Student: What surface does this 70-residue minibinder cover on its target, a putative pyridoxamine 5'-phosphate oxidase domain protein from Rhodobacterales?

Target: MQSSPGTVTPLEDIAAWQSQRSGQDPRARLTPDLVALAQNGATILLGAQLDGRPTVGFGVCCRALPDGYLRIILSRSANAGVLAAIAAGGRLAATFTGAPSHRAFQVKTSRCRVGAATQDDRPEIERQANLFYDGLSEIGFTRDLAAGWLALDMADLASVELLPERVFTQTPGPGAGAELPR

Starting binder: NEKLIKYLKKFVLDNIPVDDDKEISEEDAKEIAKQIAKRIEKFTGDDVDPDKAIKFLRGAGFSNFFRLKQ

Computed backbone of the complex, before any changes:
């Protein structure tokens, strides 16, 4: 796992992406460093549209699947708008932000689906929740605050699986929001 | 509460891309800001402290959503 307490820039994100994409299996949709960022306690923000109106949601963990899909677990009750938007066939944006580094990326896709969370999701949910708590603790927030943000309840979880089609740096700085080259 | 909503509206207008060929309207941004505020109220309890919530957003990895609007 490559986690930096310092700041990464959008230009460094672009360079790292280009370096890692060279020779990578084309079926892979993300570079290994972005997979690591997504799977290690990132803050996960979801954006979608329902009936032409934007709606937002928040994920609790993410697993990169062998087929290139990302599997995001999230509270069903707290994310009803995003889940309805996906079920209606809407497009999805997902933004992953690491604390303490503030490194961030966003994926956009038209290929996403809602599903159930299962017991097989539990080990990664627990592991990534603890990394999220650790990351927030490094920047001065209590574990109770972080736990309140996640609000985990295994009986109230759903999954969203998405296949990244476009990837953007969202790390703060000049060049934030640039698309990473396909 | 009004301070937090104003802050979150600016946050939404500047940083949450839901469709890269459309701008988010002021009314839509306000509605999304209310959704985010509701989540923040869940972890801070019924008495939302806007300054604590803003500090959390800035410090908890949401800071990358605050860039100058182009």
């Amino acid at each position: 796992m490559q986690s930096s307490p310092g700041t990464v820039t959008p230009l460094e994100d672009i360079a790292a992406w280009q370096s890692q994409r060279s020779g990578q299996d084309p079926r892979a949709r993300l570079t290994p460093d972005l997979v690591a960022l997504a799977q290690n306690g990132a803050t996960i923000l979801l954006g979608a549209q329902l009936d032409g109106r934007p709606t937002v949601g928040f994920g609790v963990c993410c697993r990169a699947l062998p087929d290139g899909y990302l599997r995001i677990i999230l509270s069903r009750s707290a994310n009803a708008g995003v889940l309805a938007a996906i079920a209606a066939g809407g497009r999805l944006a997902a933004t992953f932000t690491g604390a303490p580094s503030h490194r961030a990326f966003q994926v956009k896709t038209s290929r996403c689906r809602v599903g159930a969370a299962t017991q097989d999701d539990r080990p990664e949910i627990e592991r990534q929740a603890n990394l999220f708590y650790d990351g927030l603790s490094e920047i001065g927030f209590t574990r109770d605050l972080a736990a309140g943000w996640l609000a985990l309840d295994m009986a109230d979880l759903a999954s969203v699986e998405l296949l990244p089609e476009r990837v953007f740096t969202q790390t703060p700085g000049p060049g934030a929001g640039a698309e990473l080259p396909r | 509460n009004e301070k937090l909503i104003k802050y979150l509206k600016k946050f939404v207008l500047d940083n949450i891309p839901v469709d890269d060929d459309k701008e988010i309207s002021e009314e839509d941004a306000k509605e999304i800001a209310k959704q985010i505020a509701k989540r923040i109220e869940k972890f801070t309890g019924d008495d939302v402290d806007p300054d604590k919530a803003i500090k959390f957003l800035r410090g908890a990895g949401f800071s990358n959503f605050f860039r100058l609007k182009q």

Tutor: It covers several target strands, including Val56 and Phe58, and a neighbouring helical patch around Leu145 and Trp149. The structures are models, and all binding effects are estimates untested by experiment.

Student: Does leucine in place of the binder's Ala60 leave the target bound more firmly?

Tutor: Yes, more firmly, by prediction. Alanine, in helix 3, offers only a backbone hydrogen bond to target Thr43. Leucine keeps it and reaches target Phe132, Leu136 and Trp149, probably filling a hydrophobic hollow. This mutant becomes the baseline.

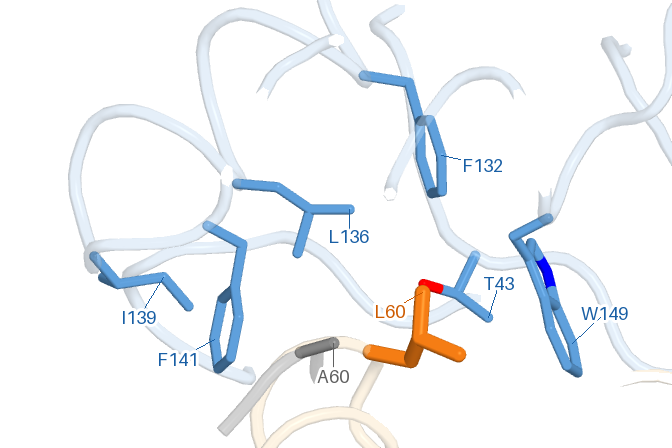
Leucine (orange) in place of Ala60 (gray), with target residues in blue, including Thr43, Phe132, Leu136 and Trp149. Only one of the repeated predictions is pictured each time, with dashes for its possible hydrogen bonds; some don't hold up in repeat predictions, and the text doesn't count them.

Student: Evaluate tryptophan in place of Phe43 together with aspartate in place of Leu60.

Tutor: Predicted affinity decreases. In helix 2, Phe43 lies against target Leu145, Gly148 and Trp149; tryptophan retains only Leu145. Aspartate loses leucine's contacts, and the binder shifts. A charge probably suits that oily hollow poorly, though either replacement could be responsible.

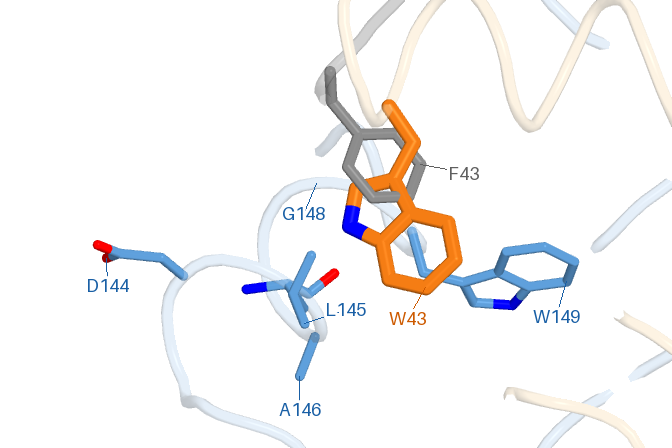
Tryptophan in place of Phe43, near target Leu145, Gly148 and Trp149.

Student: Leucine in place of Phe11, with isoleucine in place of Leu60, would impair recognition. True?

Tutor: True, modelled recognition is impaired. Position 11, in helix 1, loses target Leu45. Isoleucine keeps leucine's partners, but the binder's Phe62 loses target Trp149. The smaller residue at 11 or the different branching at 60 might explain it.

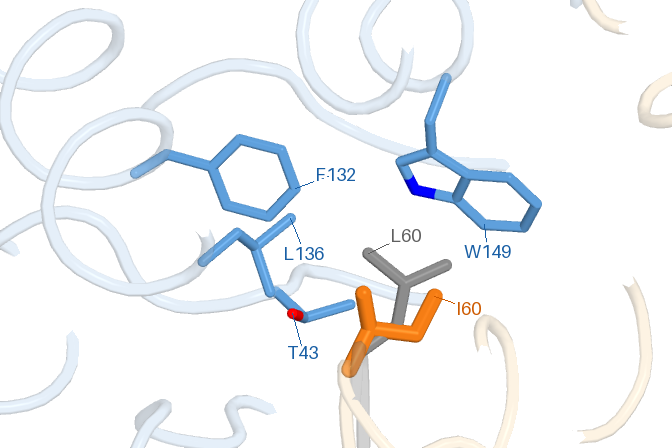
Isoleucine in place of Leu60, among target Thr43, Phe132, Leu136 and Trp149.

Student: Does valine in place of Asp19, with alanine in place of Leu68, enhance affinity?

Tutor: Yes, predicted affinity is enhanced. Loop residue Asp19 only grazes target Gln49 and Arg91; valine settles against both and Leu92, with a backbone hydrogen bond to Arg91. In helix 4, alanine gives up leucine's contact with target Gln170. Closer loop packing may help, but neither replacement is isolated. Both join the baseline.

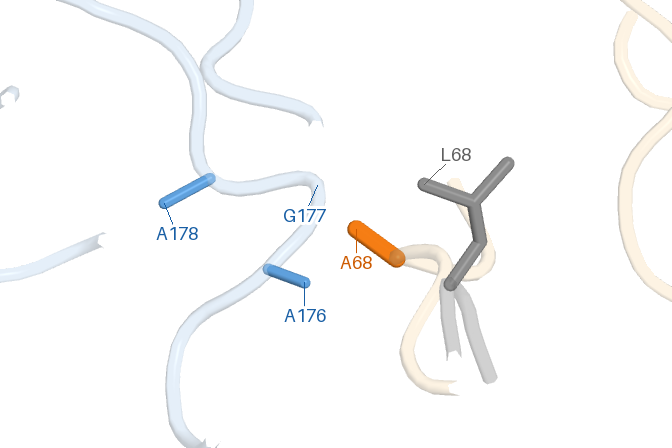
Alanine in place of Leu68, near target Ala176, Gly177 and Ala178, with the old binder overlaid on the new pose.

Student: How do asparagine in place of Arg39 and leucine in place of Lys69 affect the bound state?

Tutor: The modelled bound state is stabilised. Asparagine, in helix 2, stays against target Phe58 and Trp149 but loses arginine's hydrogen bond to the Trp149 backbone. Near the chain's end, leucine reaches target Val56, where lysine had no steady partner. The binder shifts, and its Gln35 hydrogen-bonds to target Thr55 and the Val56 backbone. Better coverage of that strand may explain the gain. Both replacements carry forward.

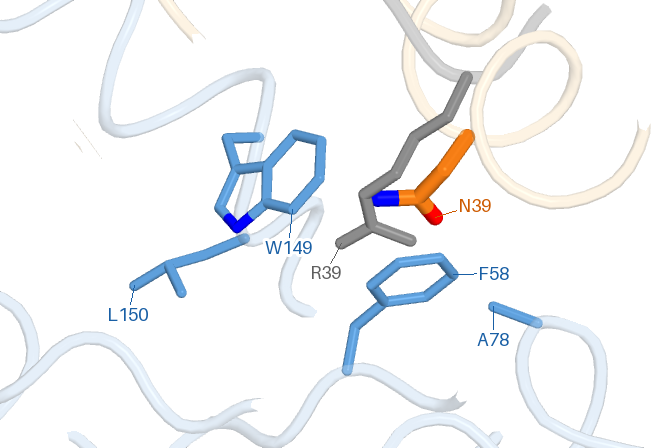
Asparagine in place of Arg39, near target Phe58 and Trp149.

Student: How does lysine in place of Asn64 rank against the baseline?

Tutor: Far below it in predicted binding. Both residues touch target Pro172 from helix 4, but the binder moves, separating its Asn39 from target Trp149 and its Phe65 from target Leu45. A long, charged side chain may fit poorly here.

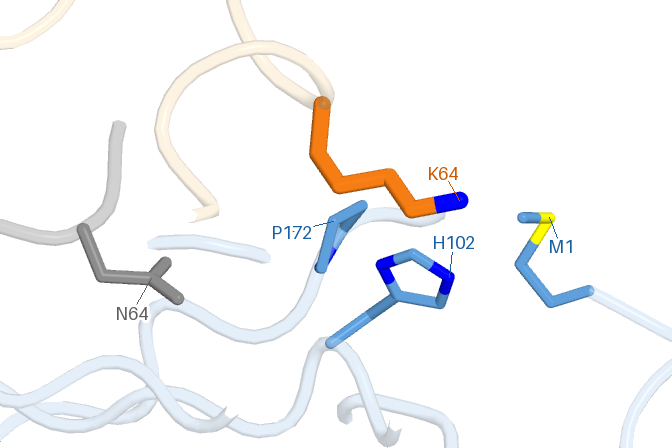
Lysine in place of Asn64, near target His102 and Pro172, with the old binder overlaid on the new pose.

Student: Is the target held more firmly with aspartate in place of Val19 and serine in place of Gln70?

Tutor: No, far less firmly, by prediction. Val19 has no steady contact in the current baseline, while aspartate forms a salt bridge with target Arg91. Serine loses the terminal glutamine's light contacts, including target Gln49 and Lys108. The binder shifts and its Leu57 leaves target Trp149, so the salt bridge apparently cannot compensate.

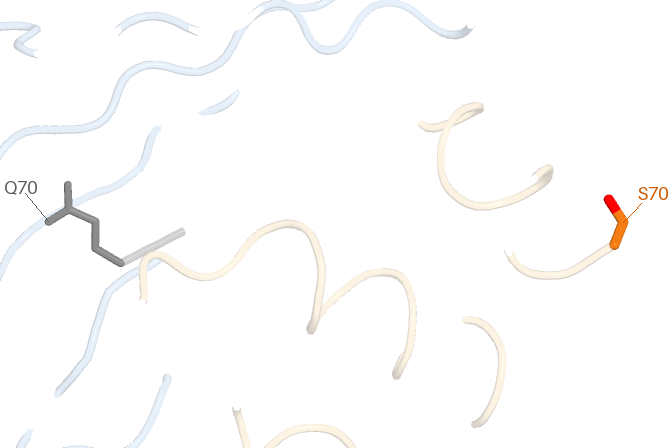
Serine in place of Gln70, with the old binder overlaid on the new pose and no target residue close enough to draw.

Student: Evaluate valine in place of Phe43 with tyrosine in place of Phe62.

Tutor: There is no discernible effect on predicted affinity. Valine keeps target Leu145, Gly148 and Trp149. Tyrosine, in helix 4, keeps target Leu45 and Trp149 but loses Phe58. A new salt bridge from binder Glu27 to target Arg53 may offset that loss. The baseline stays.

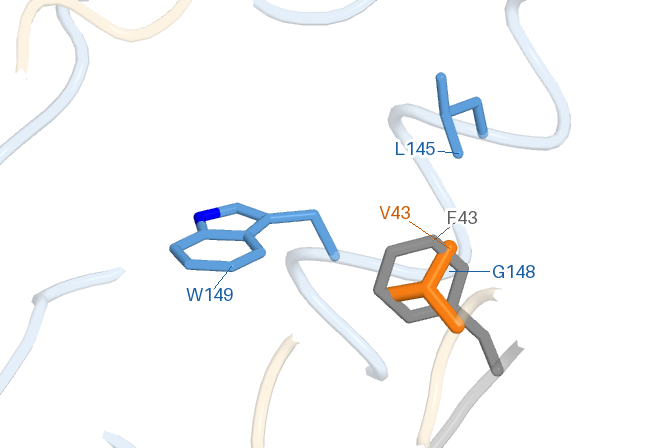
Valine in place of Phe43, beside target Leu145, Gly148 and Trp149.

Student: Tryptophan in place of Phe56, with asparagine in place of Leu60, would impair recognition. True?

Tutor: True, predicted recognition suffers. The binder shifts, and position 56 in helix 3 trades target Phe141, Leu145 and Trp149 for residues including Phe58 and Phe132. Asparagine hydrogen-bonds to target Thr43 and Thr97 but abandons leucine's hollow. These polar contacts seem a poor exchange for the original hydrophobic fit.

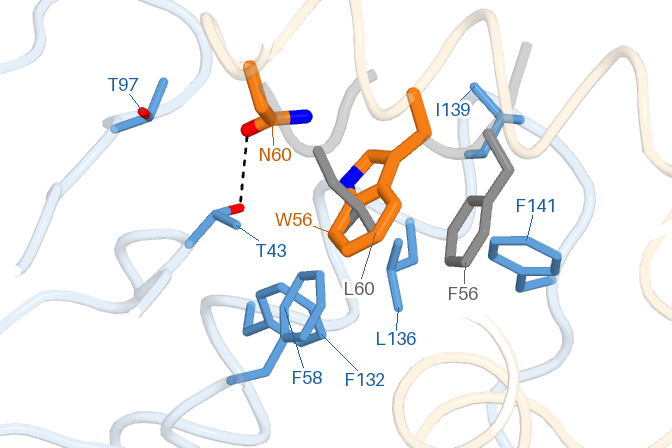
Tryptophan in place of Phe56 and asparagine in place of Leu60, near target Thr43, Phe58, Thr97 and Phe132.

Student: Does aspartate in place of Val19, with tyrosine in place of Phe62, enhance affinity?

Tutor: No, computed affinity is diminished. Aspartate again pairs with target Arg91, but the binder shifts, and tyrosine loses target Phe58 and Trp149 and only brushes Leu45. Tyrosine was tolerated alongside valine at 43, so its effect may depend on context, or aspartate may be the problem.

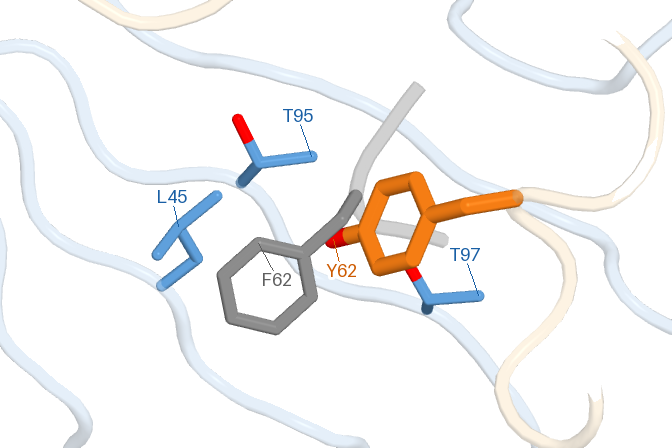
Tyrosine in place of Phe62, near target Leu45, Thr95 and Thr97, with the old binder overlaid on the new pose.

Student: What do asparagine in place of Glu27 and leucine in place of Lys55 do to the bound state?

Tutor: It is greatly destabilised in the model. Position 27, in helix 2, loses its faint contact with target Arg53, while leucine in helix 3 sits closer against target Phe141 than lysine does. The binder shifts, pulling its Asn39 off target Trp149 and its Phe43 off target Leu145, which probably outweighs the local gain.

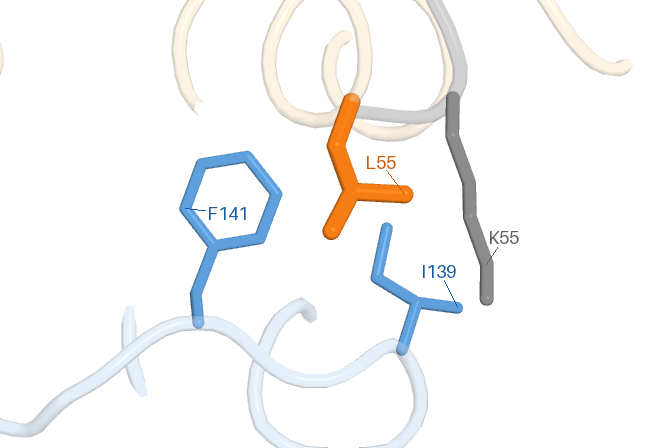
Leucine in place of Lys55, near target Ile139 and Phe141, with the old binder overlaid on the new pose.

Student: Where does glutamate in place of Leu13 rank?

Tutor: Far below the baseline in predicted binding. Neither residue steadily touches the target, and binder Ile36 losing target Phe58 explains little. Perhaps this helix 1 leucine supports the binder's own fold.

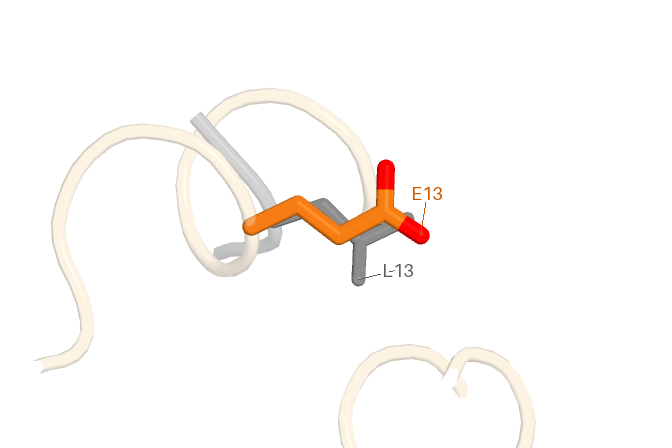
Glutamate in place of Leu13, with no target residue close enough to draw.

Student: Is binding firmer with isoleucine in place of both Asn64 and Arg67?

Tutor: No, it is predicted to be less firm. Position 64 loses target Pro172, and position 67, also in helix 4, swaps a glancing contact with target Ala176 for one with Gln106. These hydrophobic side chains seem to find little to bury against.

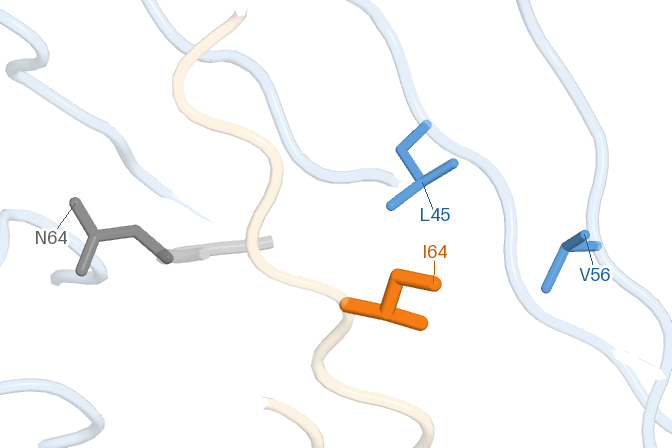
Isoleucine in place of Asn64, with target Leu45 and Val56 shown and the old binder overlaid on the new pose.

Student: Evaluate leucine in place of Lys22 with valine in place of Phe43.

Tutor: Predicted affinity decreases sharply. Loop position 22 has no steady target partner either way, and valine keeps phenylalanine's partners. The contacts don't explain the drop. Valine's earlier tolerance casts suspicion on leucine, without isolating it.

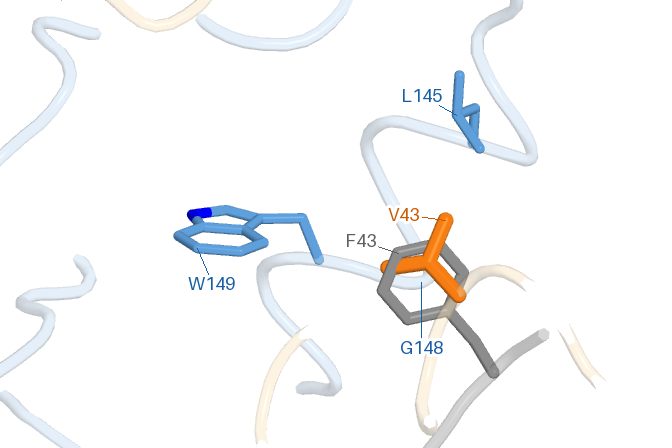
Valine in place of Phe43, next to target Leu145, Gly148 and Trp149.

Student: Tryptophan in place of Phe56, with isoleucine in place of Phe62, would impair recognition. True?

Tutor: True, and severely, by prediction. Tryptophan keeps target Phe141, Leu145 and Trp149 but loses Leu136. Isoleucine keeps target Leu45 and Phe58 but loses Trp149. Both remain hydrophobic, which suggests that shape matters too.

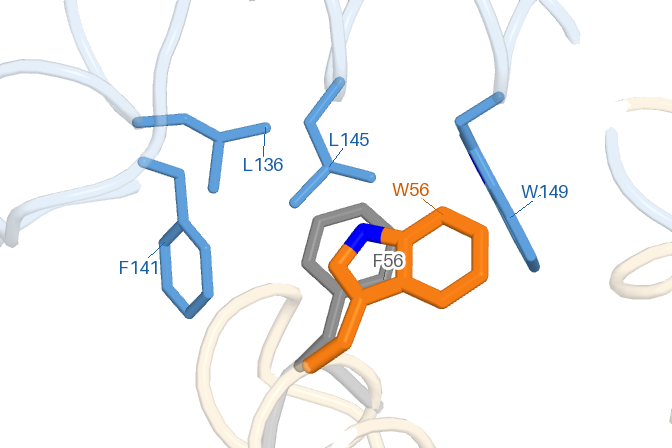
Tryptophan in place of Phe56, near target Leu136, Phe141, Leu145 and Trp149.

Student: Does tryptophan in place of Phe62 enhance affinity?

Tutor: No, modelled affinity is greatly diminished. Phenylalanine nestles among target Leu45, Phe58 and Trp149, whereas tryptophan makes no steady contact and the binder shifts. The double ring is probably too bulky.

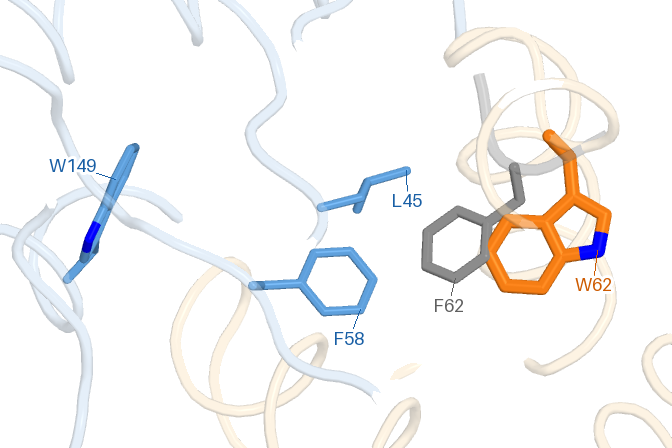
Tryptophan in place of Phe62, with target Leu45, Phe58 and Trp149.

Student: How do valine in place of Phe65 and asparagine in place of Gln70 affect the bound state?

Tutor: It is strongly destabilised, by prediction. From helix 4, Phe65 spans target Leu45, Leu46, Val56 and Thr95; valine reaches only Leu45. Asparagine loses glutamine's light contacts. Reduced strand coverage is a plausible cause, though both mutants that shorten Gln70 fare much worse.

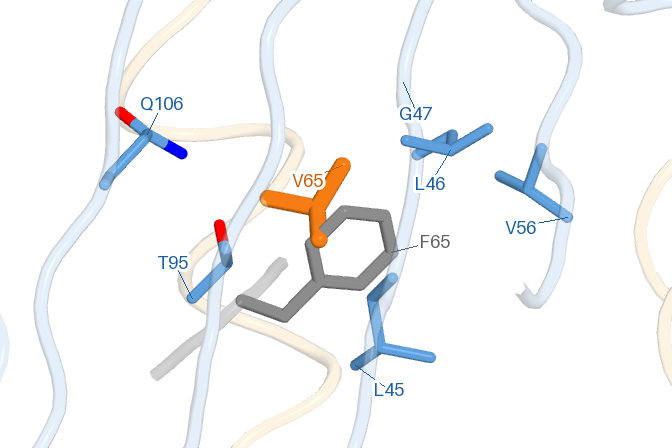
Valine in place of Phe65, near target Leu45, Leu46, Val56 and Thr95.

Student: How does glutamine in place of Arg67, with tyrosine in place of Ala68, rank?

Tutor: Far below the baseline in predicted binding. Glutamine skims target Gln170 instead of Ala176. Alanine makes only faint contacts, while tyrosine meets target Gly177 and forms a backbone hydrogen bond to Lys108. Yet binder Asn39 loses target Trp149, so the added bulk may disturb the fit elsewhere.

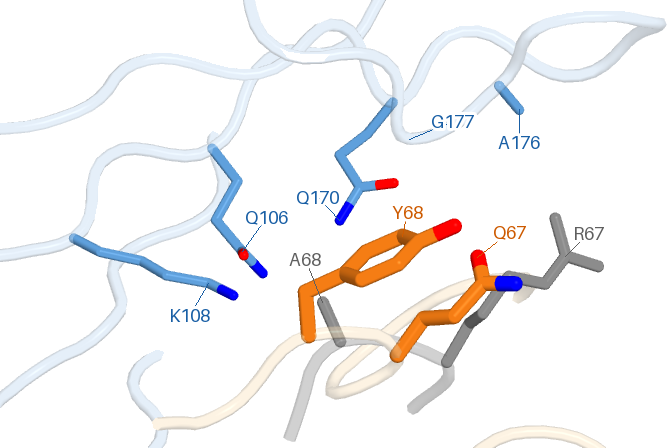
Glutamine in place of Arg67 and tyrosine in place of Ala68, near target Lys108, Gln170, Ala176 and Gly177.

Student: Which design is best overall?

Tutor: The baseline carrying Val19, Asn39, Leu60, Ala68 and Leu69. It is predicted to bind far better than the start, with a confidently modelled interface.

Final binder: NEKLIKYLKKFVLDNIPVVDDKEISEEDAKEIAKQIAKNIEKFTGDDVDPDKAIKFLRGLGFSNFFRALQ

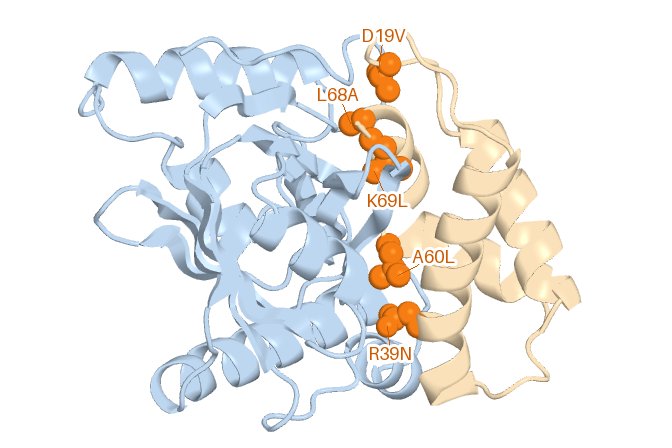
The final complex, with the target pale blue, the binder pale orange and side chains that differ from the start as orange spheres.

Student: What does this target want from a binder?

Tutor: The predictions favor a close hydrophobic fit around target Trp149, supplied by the binder's Leu60, Phe56, Phe62 and Phe43, although valine can serve at 43 in some contexts. Over the target's strands they favor nonpolar Ile32, Phe65 and Leu69, with binder Gln35 providing hydrogen bonds and binder Asp28 pairing with target Arg53.

They disfavor tryptophan at binder position 62, lysine at 64 and glutamate at 13, even though 13 makes no steady target contact. Less certainly, because the replacements come in pairs, they disfavor polar residues at 60, tryptophan at 43 or 56, aspartate at 19, a small residue at 65 and a bulky one at 68. Above all, they favor preserving the packing around target Trp149 and Val56 over gaining a single contact at the rim.